The starting design is an antibody Fv set against the ATP-binding cassette domain-containing protein of an Actinomycetes bacterium. Every structure and every statement about binding here comes from computational prediction, with nothing measured.

Target: MSLVLQGQVGRGEFSREVDVTVQHGEILAIVGENGSGKSTVLQTIAGIAALKSGRLSFDNVVWDEPITKIFTPAQDRHCGVVFQDLRLFPHLSLVANVAYGLRSSGMSKQEAHARAAQELTLVGLDELADRKPEQVSGGERQRVALARALVLRPPVLLLDEPFASVDVSSRQGLRDLLPSLVQGYQGSVVLVSHDPEDVQALATNILAFG

Starting design: VH: QVQLKQSDAELVKPGASVKISCKASGYKFDNSFIHWVKQKPEQGLDWIGYIFPPLGAIKYNEKFKDKVTLTADKSSSTASMHLNSLTSEDSAVYFCKRKQRYHEYWGQGTTLTVSS VL: DILMTQSHKFMSTSVGDRVSITCKASQDISKSLAWYQQKPGRSPKVLIYSATNRQTGVPDRFTGSGSGTDFTLTISNVQSEDLTDYFCQQIRETPFTFGVGTKLELK

Backbone model:
């Protein structure tokens, strides 16, 4: 059993009961209207927000349990996160963007570059490695963001509206790509979406906020 | 165990309307796409559309959009397909299915016969 | 609409043989294809998802292959219970169209 979240998730006066399990290699989609608390669930798993009550664990290691006063800081959870606005470094090449986390974790420049280039090959961008984010399409920037999040092989990948800013024609390629990347290393994925076509194509399980 | 139970076979006259229901058990009803499929004898399968209650999303095959209305009722865990202005071309077996990416569960089918 | 073509409506075979059923899409659907088996009077049953992945509980003698536009369902060591109908369906984009089916018959 991979990621287990059972409890009250909330921010301020907002609160919602959640009971989900995400196995290795599974994709959980969180769906609902804007303002329903979808991003708060992602923030709670990431360790940006604290669980109000209950328990969050990964592979039976407790990350957050208020009653026992356990709270693992976000940096110690090692989650991959892709935000809707991607947050690529505009002055770094695509390969340097992907290598960033490897360099920050202590890998040499040469090793990080080689690993990042391999990751760009997995997302089909090896020939564009030296380009900057403004020199590639929205769909290609999305692939770089995925490669950057995945290069460290995070046990949990968190995606907040991952294809919302990508044109319709490019979304299908990304829908094909994401399952293949996750299947390869068996990560647990949580994605937030309001697009039924993304959910239909990607989700192995669904949490609905109504 | 996930199960989809469809309403019984219907014999109706041309020009009438009919409601075919699909009741879910063994899973949370409003967490699934419910697809509808038409099968005429020896003519294969036509995808009619889906309903996805969590987002209020409905998608129709254009071929059926003026014939079919899809609804769902969370309280009874039931999805329904309404067919209007029936003709002999609407005689078929109709299936519902629950789909999450690659996991599928099918109802047993509902035979609709439109006969004068 | 994406047209799914199964070129053979009927195929004859013998128990123990190897048979291949083909399906061609009118445009690139990557691996977004499912194979179904349907026995008389029963609902369709998914055999293969994502073109190549065997569904849980499906015997190893069923194998899916292909990507893009050309897809194949192969049945090795055909059993008597396999003598029924097989459909492909693309799930790339709506409407999620089916092939017309292939009926596998005893030679």
């Amino acid at each position: 059993m991979s990621l287990v979240l059972q409890g009250q998730v909330g921010r301020g006066e907002f609160s919602r009961e959640v009971d989900v399990t995400v196995q290795h290699g599974e994709i959980l989609a969180i769906v609902g209207e804007n303002g329903s608390g979808k991003s708060t669930v992602l923030q709670t798993i990431a360790g940006i927000a604290a669980l109000k009550s209950g328990r969050l664990s990964f592979d039976n290691v407790v990350w957050d349990e208020p009653i026992t006063k356990i709270f693992t800081p976000a940096q110690d959870r090692h989650c991959g996160v892709v935000f809707q606005d991607l947050r690529l470094f505009p002055h770094l090449s695509l390969v340097a963007n992907v290598a960033y986390g490897l360099r920050s974790s202590g890998m040499s420049k040469q090793e990080a570059h080689a690993r990042a280039a391999q990751e760009l090959t997995l997302v089909g961008l090896d020939e564009l490695a030296d380009r900057k984010p403004e020199q590639v399409s929205g769909g290609e920037r999305q692939r770089v963001a995925l490669a950057r999040a995945l290069v460290l092989r995070p046990p949990v990948l968190l995606l907040d509206e991952p294809f919302a800013s990508v044109d319709v024609s490019s979304r299908q390629g990304l829908r094909d790509l994401l399952p293949s990347l996750v299947q390869g290393y068996q990560g647990s994925v949580v994605l937030v979406s309001h697009d039924p076509e993304d959910v239909q194509a990607l989700a192995t399980n669904i949490l609905a906020f109504g | 165990q996930v199960q989809l139970k469809q309403s019984d076979a219907e014999l109706v006259k041309p020009g009438a309307s009919v409601k075919i229901s699909c009741k879910a058990s063994g899973y949370k009803f409003d967490n699934s796409f419910i697809h509808w499929v038409k099968q005429k004898p020896e003519q294969g399968l036509d995808w009619i559309g889906y309903i996805f209650p969590p987002l209020g999303a409905i998608k129709y095959n254009e071929k059926f959009k003026d014939k079919v209305t899809l609804t769902a009722d969370k309280s009874s865990s039931t999805a329904s397909m309404h067919l209007n202005s029936l003709t002999s071309e609407d005689s078929a077996v109709y299936f519902c299915k629950r789909k999450q990416r690659y996991h599928e569960y099918w109802g047993q089918g509902t035979t609709l016969t439109v006969s004068s | 609409d994406i047209l799914m073509t199964q070129s053979h409506k009927f195929m004859s075979t013998s128990v123990g043989d190897r048979v291949s059923i083909t399906c061609k899409a009118s445009q690139d659907i990557s691996k977004s294809l499912a194979w179904y088996q349907q026995k008389p009077g029963r609902s369709p049953k998914v055999l293969i998802y994502s073109a190549t992945n065997r569904q849980t509980g499906v015997p190893d003698r069923f194998t899916g292959s292909g990507s893009g536009t050309d897809f194949t369902l192969t049945i090795s060591n055909v059993q008597s219970e396999d003598l029924t109908d097989y459909f492909c369906q693309q799930i790339r984009e709506t409407p999620f169209t089916f092939g017309v089916g292939t009926k596998l018959e005893l030679k």

Numbering runs sequentially along each chain, and residues not marked heavy-chain or light-chain belong to the target. Heavy-chain F33 (CDR-H1) and F52, P54 and L55 (CDR-H2) cover a largely nonpolar patch formed by V31, P196, V199, I206 and A208. In CDR-L3, light-chain R92 makes a salt bridge with D176 and light-chain F96 rests against Q200.

The first design, light-chain S32N in CDR-L1, scores above the start and becomes the current lead. The serine has no consistent contact, whereas the longer asparagine hydrogen-bonds to D176. Light-chain R92 also gains a backbone hydrogen bond to Q172, so the benefit probably comes from a firmer hold on that helix.

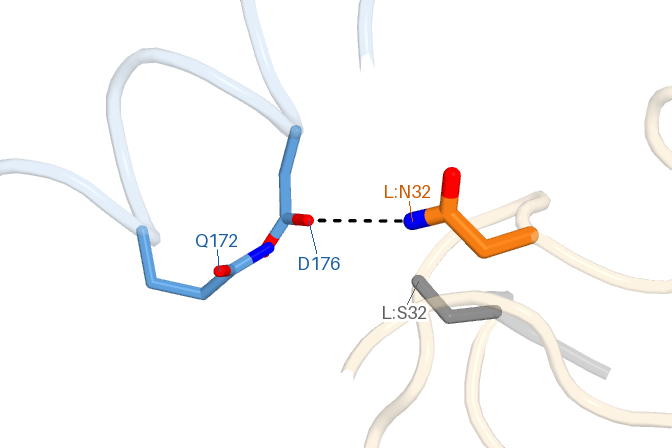
Light-chain S32N beside Q172 and D176, with the old side chain gray, the new one orange and target residues blue. Only one of the repeated predictions is pictured each time, with dashes for its possible hydrogen bonds; the text counts only contacts that most of the models share.

Heavy-chain S32N/Y102L with light-chain R92L comes out far behind the lead in the prediction. Heavy-chain N32 lies closer against I206, but heavy-chain L102 gives up the tyrosine's contact with E26. Light-chain L92 loses both the D176 salt bridge and the Q172 hydrogen bond, a plausible cause, though the mutations are not separated.

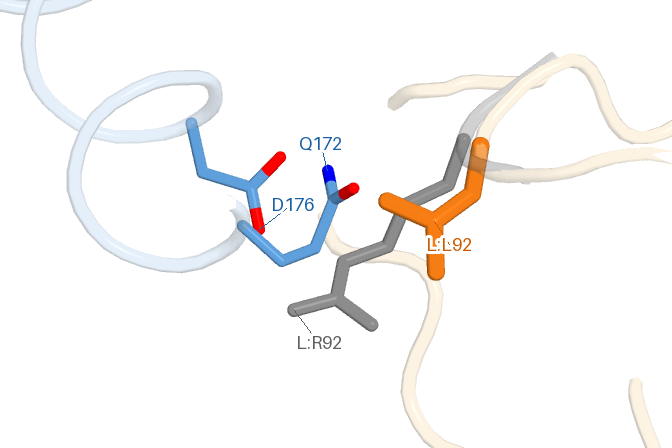
Light-chain R92L with Q172 and D176.

With heavy-chain F52Y/L55W, the design is much less likely to bind, by the model, and cannot be placed reliably. In the lead, heavy-chain F52 touches V31, V199 and I206, and heavy-chain L55 touches V31, H194 and P196. An added hydroxyl and a bulky indole may not fit this surface.

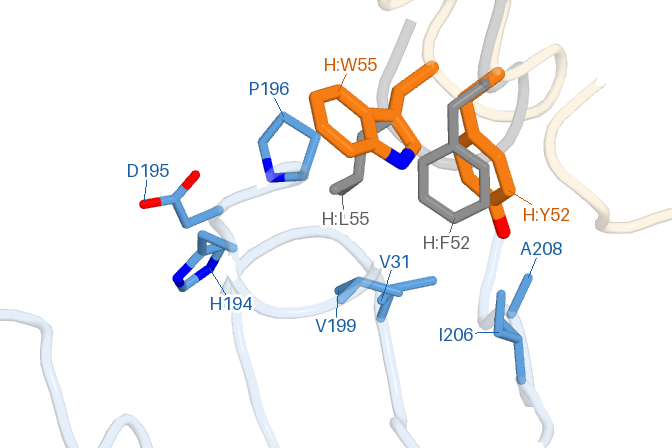
Heavy-chain F52Y/L55W laid onto the earlier pose, near V31, H194, P196, V199 and I206.

Light-chain R92K scores far below the lead. Lysine keeps the D176 salt bridge, but the backbone hydrogen bond to Q172 disappears and light-chain S30 leaves D176. Charge alone seems insufficient, and arginine's broad guanidinium group may help seat the loop.

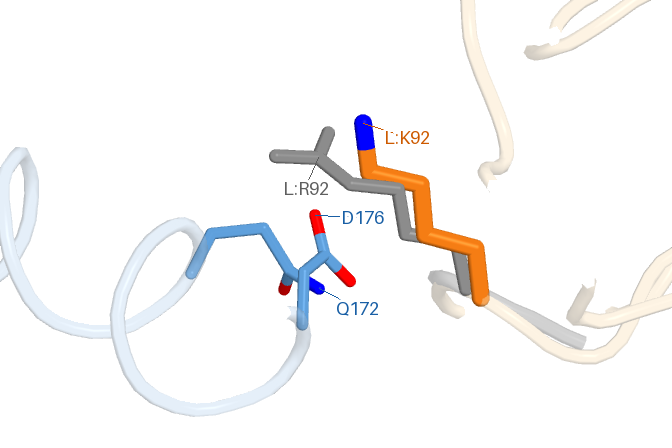
Light-chain R92K with Q172 and D176.

Heavy-chain F33I falls well behind in the prediction. The smaller isoleucine keeps P196 and Q200 but no longer reaches V199 or I206. Heavy-chain Y50 picks up P196 and E197, while light-chain F96 loses Q200 and heavy-chain Y102 loses T204, suggesting that the whole interface shifts.

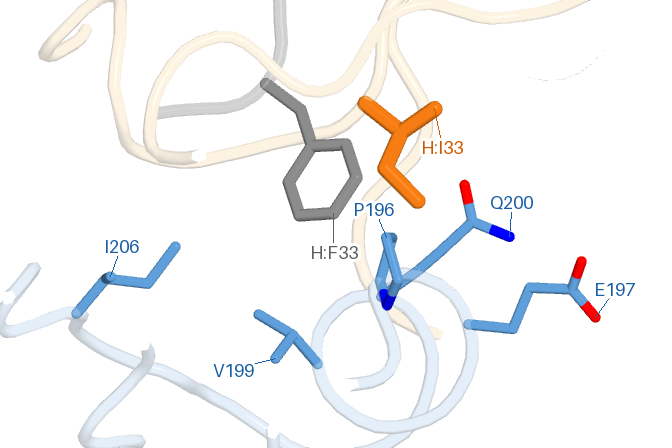
Heavy-chain F33I among P196, V199, Q200 and I206.

Combining heavy-chain F52Y with light-chain S30K gives a design that scores far below the lead and has no dependable pose. Light-chain S30 lies against D176 in the lead, so a lysine there could in principle pair with the acid. Any such benefit cannot be judged alongside the tyrosine.

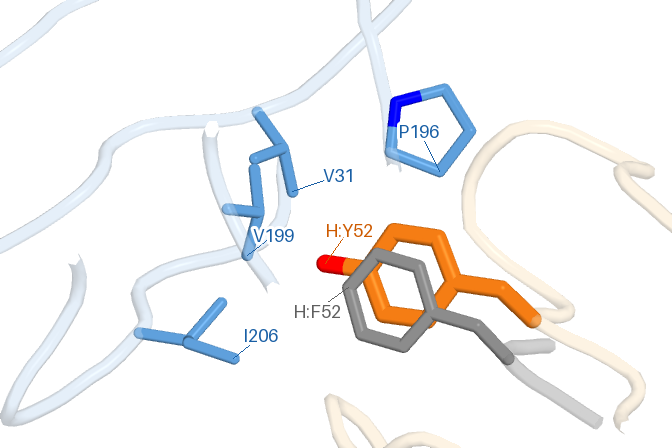
Heavy-chain F52Y with V31, P196, V199 and I206.

Heavy-chain P53L with light-chain T94F/F96W comes out ahead in the prediction, and all three mutations carry forward. Light-chain F94 reaches E197, which the threonine does not, and light-chain W96 keeps the Q200 contact with a larger ring. Heavy-chain position 53 has no stable contact before or after, though heavy-chain N31 gains a hydrogen bond to the I206 backbone and a few other contacts lapse. Wider aromatic cover of the helix may explain the gain, but no mutation can be credited alone.

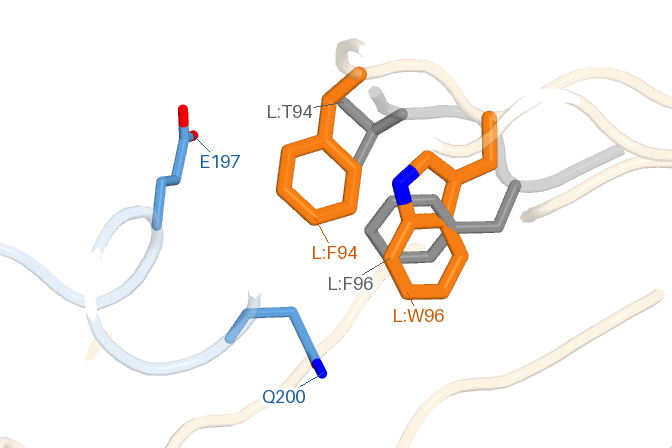
Light-chain T94F/F96W with E197 and Q200.

On its own, heavy-chain F52Y makes binding far less likely, by the model. Tyrosine keeps P196 and V199 but loses V31 and I206, and heavy-chain Y50 and L55 both come off P196. The hydroxyl is the only difference, and it probably finds neither room nor a partner in the nonpolar patch. This could also account for both earlier designs that contain it.

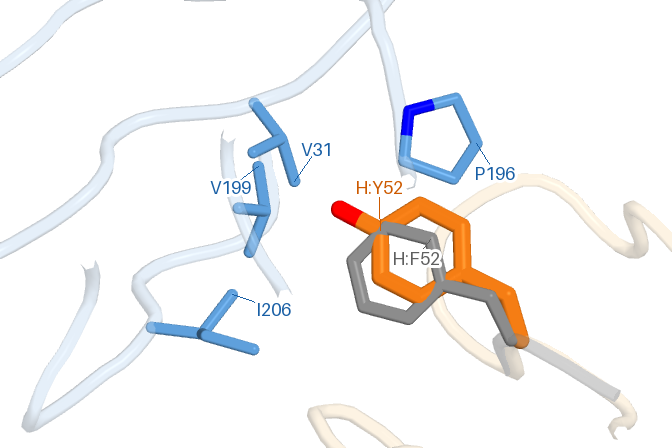
Heavy-chain F52Y with V31, P196, V199 and I206.

Heavy-chain K99A/Q100L, in CDR-H3, scores above the current lead and replaces it. Alanine preserves the backbone hydrogen bond to Q200. Leucine trades the glutamine's hydrogen bond to the T204 backbone for contact along A203, T204, N205 and I206, while heavy-chain R101 loses a hydrogen bond to the L202 backbone. The broader nonpolar contact seems to outweigh these losses, although the alanine may contribute too.

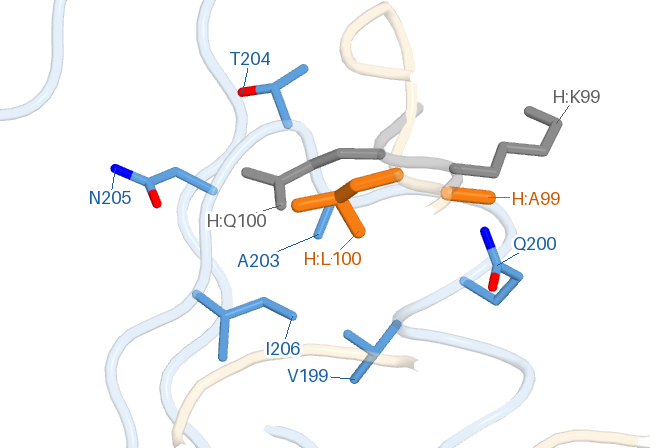
Heavy-chain K99A/Q100L with Q200, A203, T204, N205 and I206.

Heavy-chain H103Q scores level with the lead and is not kept. The histidine only grazes T204, whereas glutamine hydrogen-bonds to its backbone. A bond at this edge may simply replace one to water.

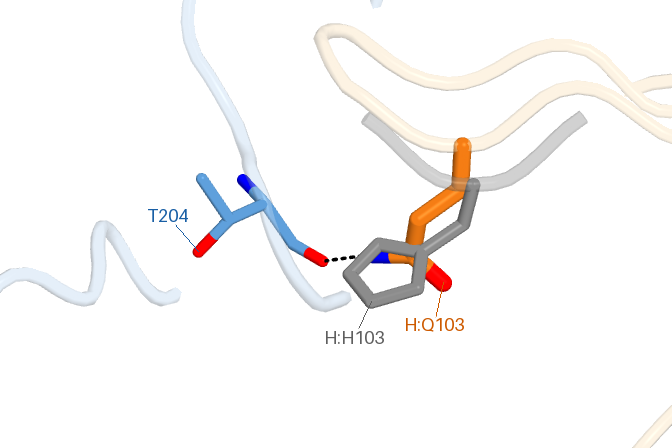
Heavy-chain H103Q beside T204.

Heavy-chain F52L with light-chain W96A comes out behind in the prediction. The leucine retains only P196, the alanine no longer reaches Q200, and hydrogen bonds from heavy-chain N31 to I206 and heavy-chain H35 to Q200 vanish. Removing two rings probably leaves the interface underfilled.

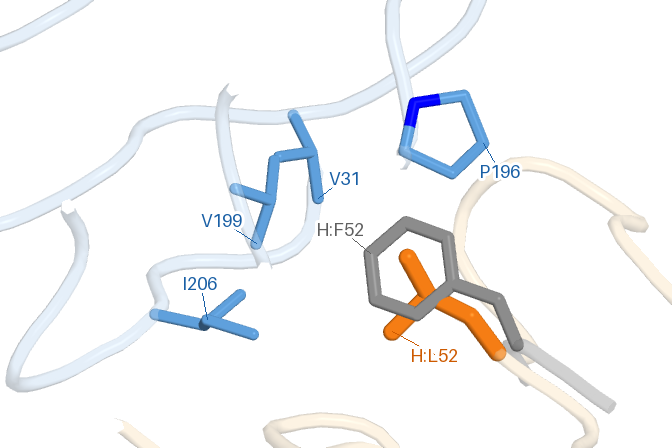
Heavy-chain F52L with V31, P196, V199 and I206.

For heavy-chain F52R/L55W/L100F, predicted binding is much less likely, and the model settles on no trustworthy pose. The design puts a charge into the nonpolar patch and enlarges the leucines that meet P196 and the stretch from A203 to I206. Any of these could be responsible.

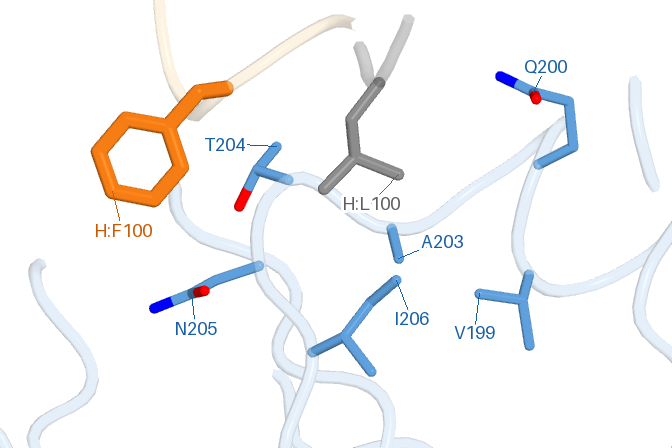
Heavy-chain L100F laid onto the earlier pose, near Q200, A203, T204, N205 and I206.

Heavy-chain F33I/Y50N comes out about even with the lead, which stays in place. Isoleucine holds Q200 and I206 but loses P196 and V199, and asparagine gives up the tyrosine's P196 contact. Heavy-chain N31 gains a hydrogen bond to the A208 backbone. The contacts do not clearly explain why F33I is tolerated here, but its cost appears to depend on the surrounding residues.

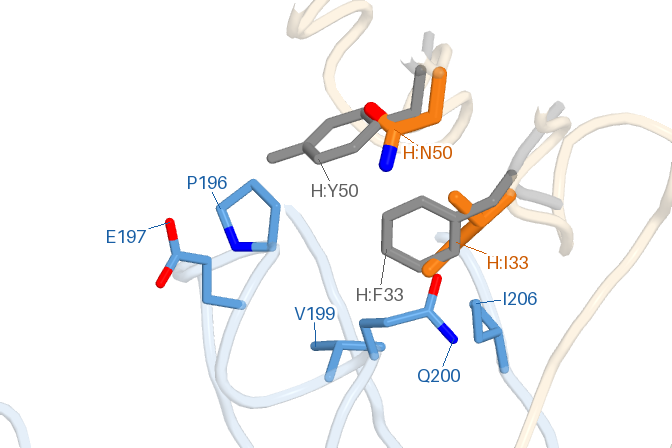
Heavy-chain F33I/Y50N with P196, E197, V199, Q200 and I206.

Heavy-chain A99S leaves the prediction essentially unchanged and is not adopted. The hydrogen bond to Q200 persists, as expected for one made through the binder's backbone.

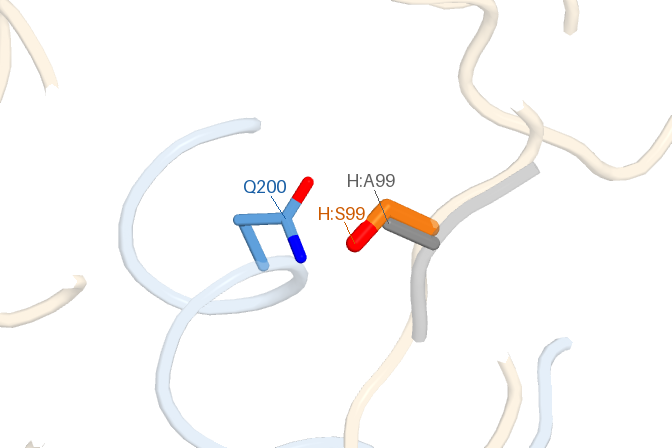
Heavy-chain A99S beside Q200.

The best design overall carries heavy-chain P53L/K99A/Q100L and light-chain S32N/T94F/F96W. It scores far above the start, with a confidently predicted interface.

Final design: VH: QVQLKQSDAELVKPGASVKISCKASGYKFDNSFIHWVKQKPEQGLDWIGYIFLPLGAIKYNEKFKDKVTLTADKSSSTASMHLNSLTSEDSAVYFCKRALRYHEYWGQGTTLTVSS VL: DILMTQSHKFMSTSVGDRVSITCKASQDISKNLAWYQQKPGRSPKVLIYSATNRQTGVPDRFTGSGSGTDFTLTISNVQSEDLTDYFCQQIREFPWTFGVGTKLELK

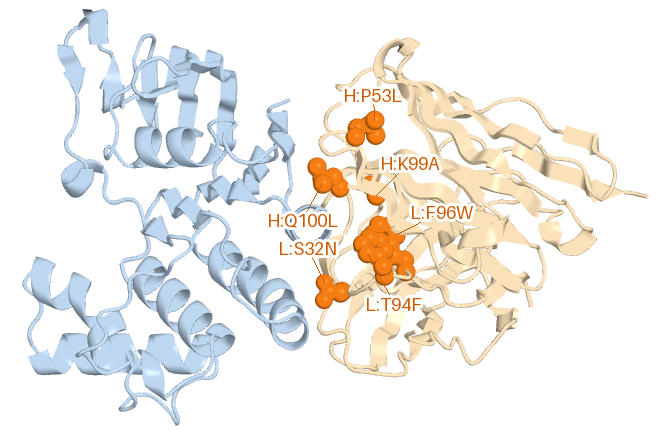
The final complex, with the target pale blue, the binder pale orange and side chains that differ from the start as orange spheres.

Against this target, the predictions favor nonpolar cover of V31, P196, V199 and I206, centred on phenylalanine at heavy-chain 52. Phenylalanine is also the safer choice at heavy-chain 33. The best design has leucines at heavy-chain 55 and 100, aromatic rings at light-chain 94 and 96 over E197 and Q200, and a salt bridge from heavy-chain K59 to E197. Around Q172 and D176, the model prefers polar partners: arginine at light-chain 92 and asparagine at light-chain 32. Heavy-chain 99 accepts alanine or serine, and heavy-chain 103 histidine or glutamine.

The clearest things to avoid are tyrosine at heavy-chain 52 and lysine at light-chain 92. The predictions also disfavor leucine or arginine at heavy-chain 52, large rings at heavy-chain 55 or 100, and leucine at light-chain 92 or alanine at light-chain 96, though these appear only in combination with other mutations.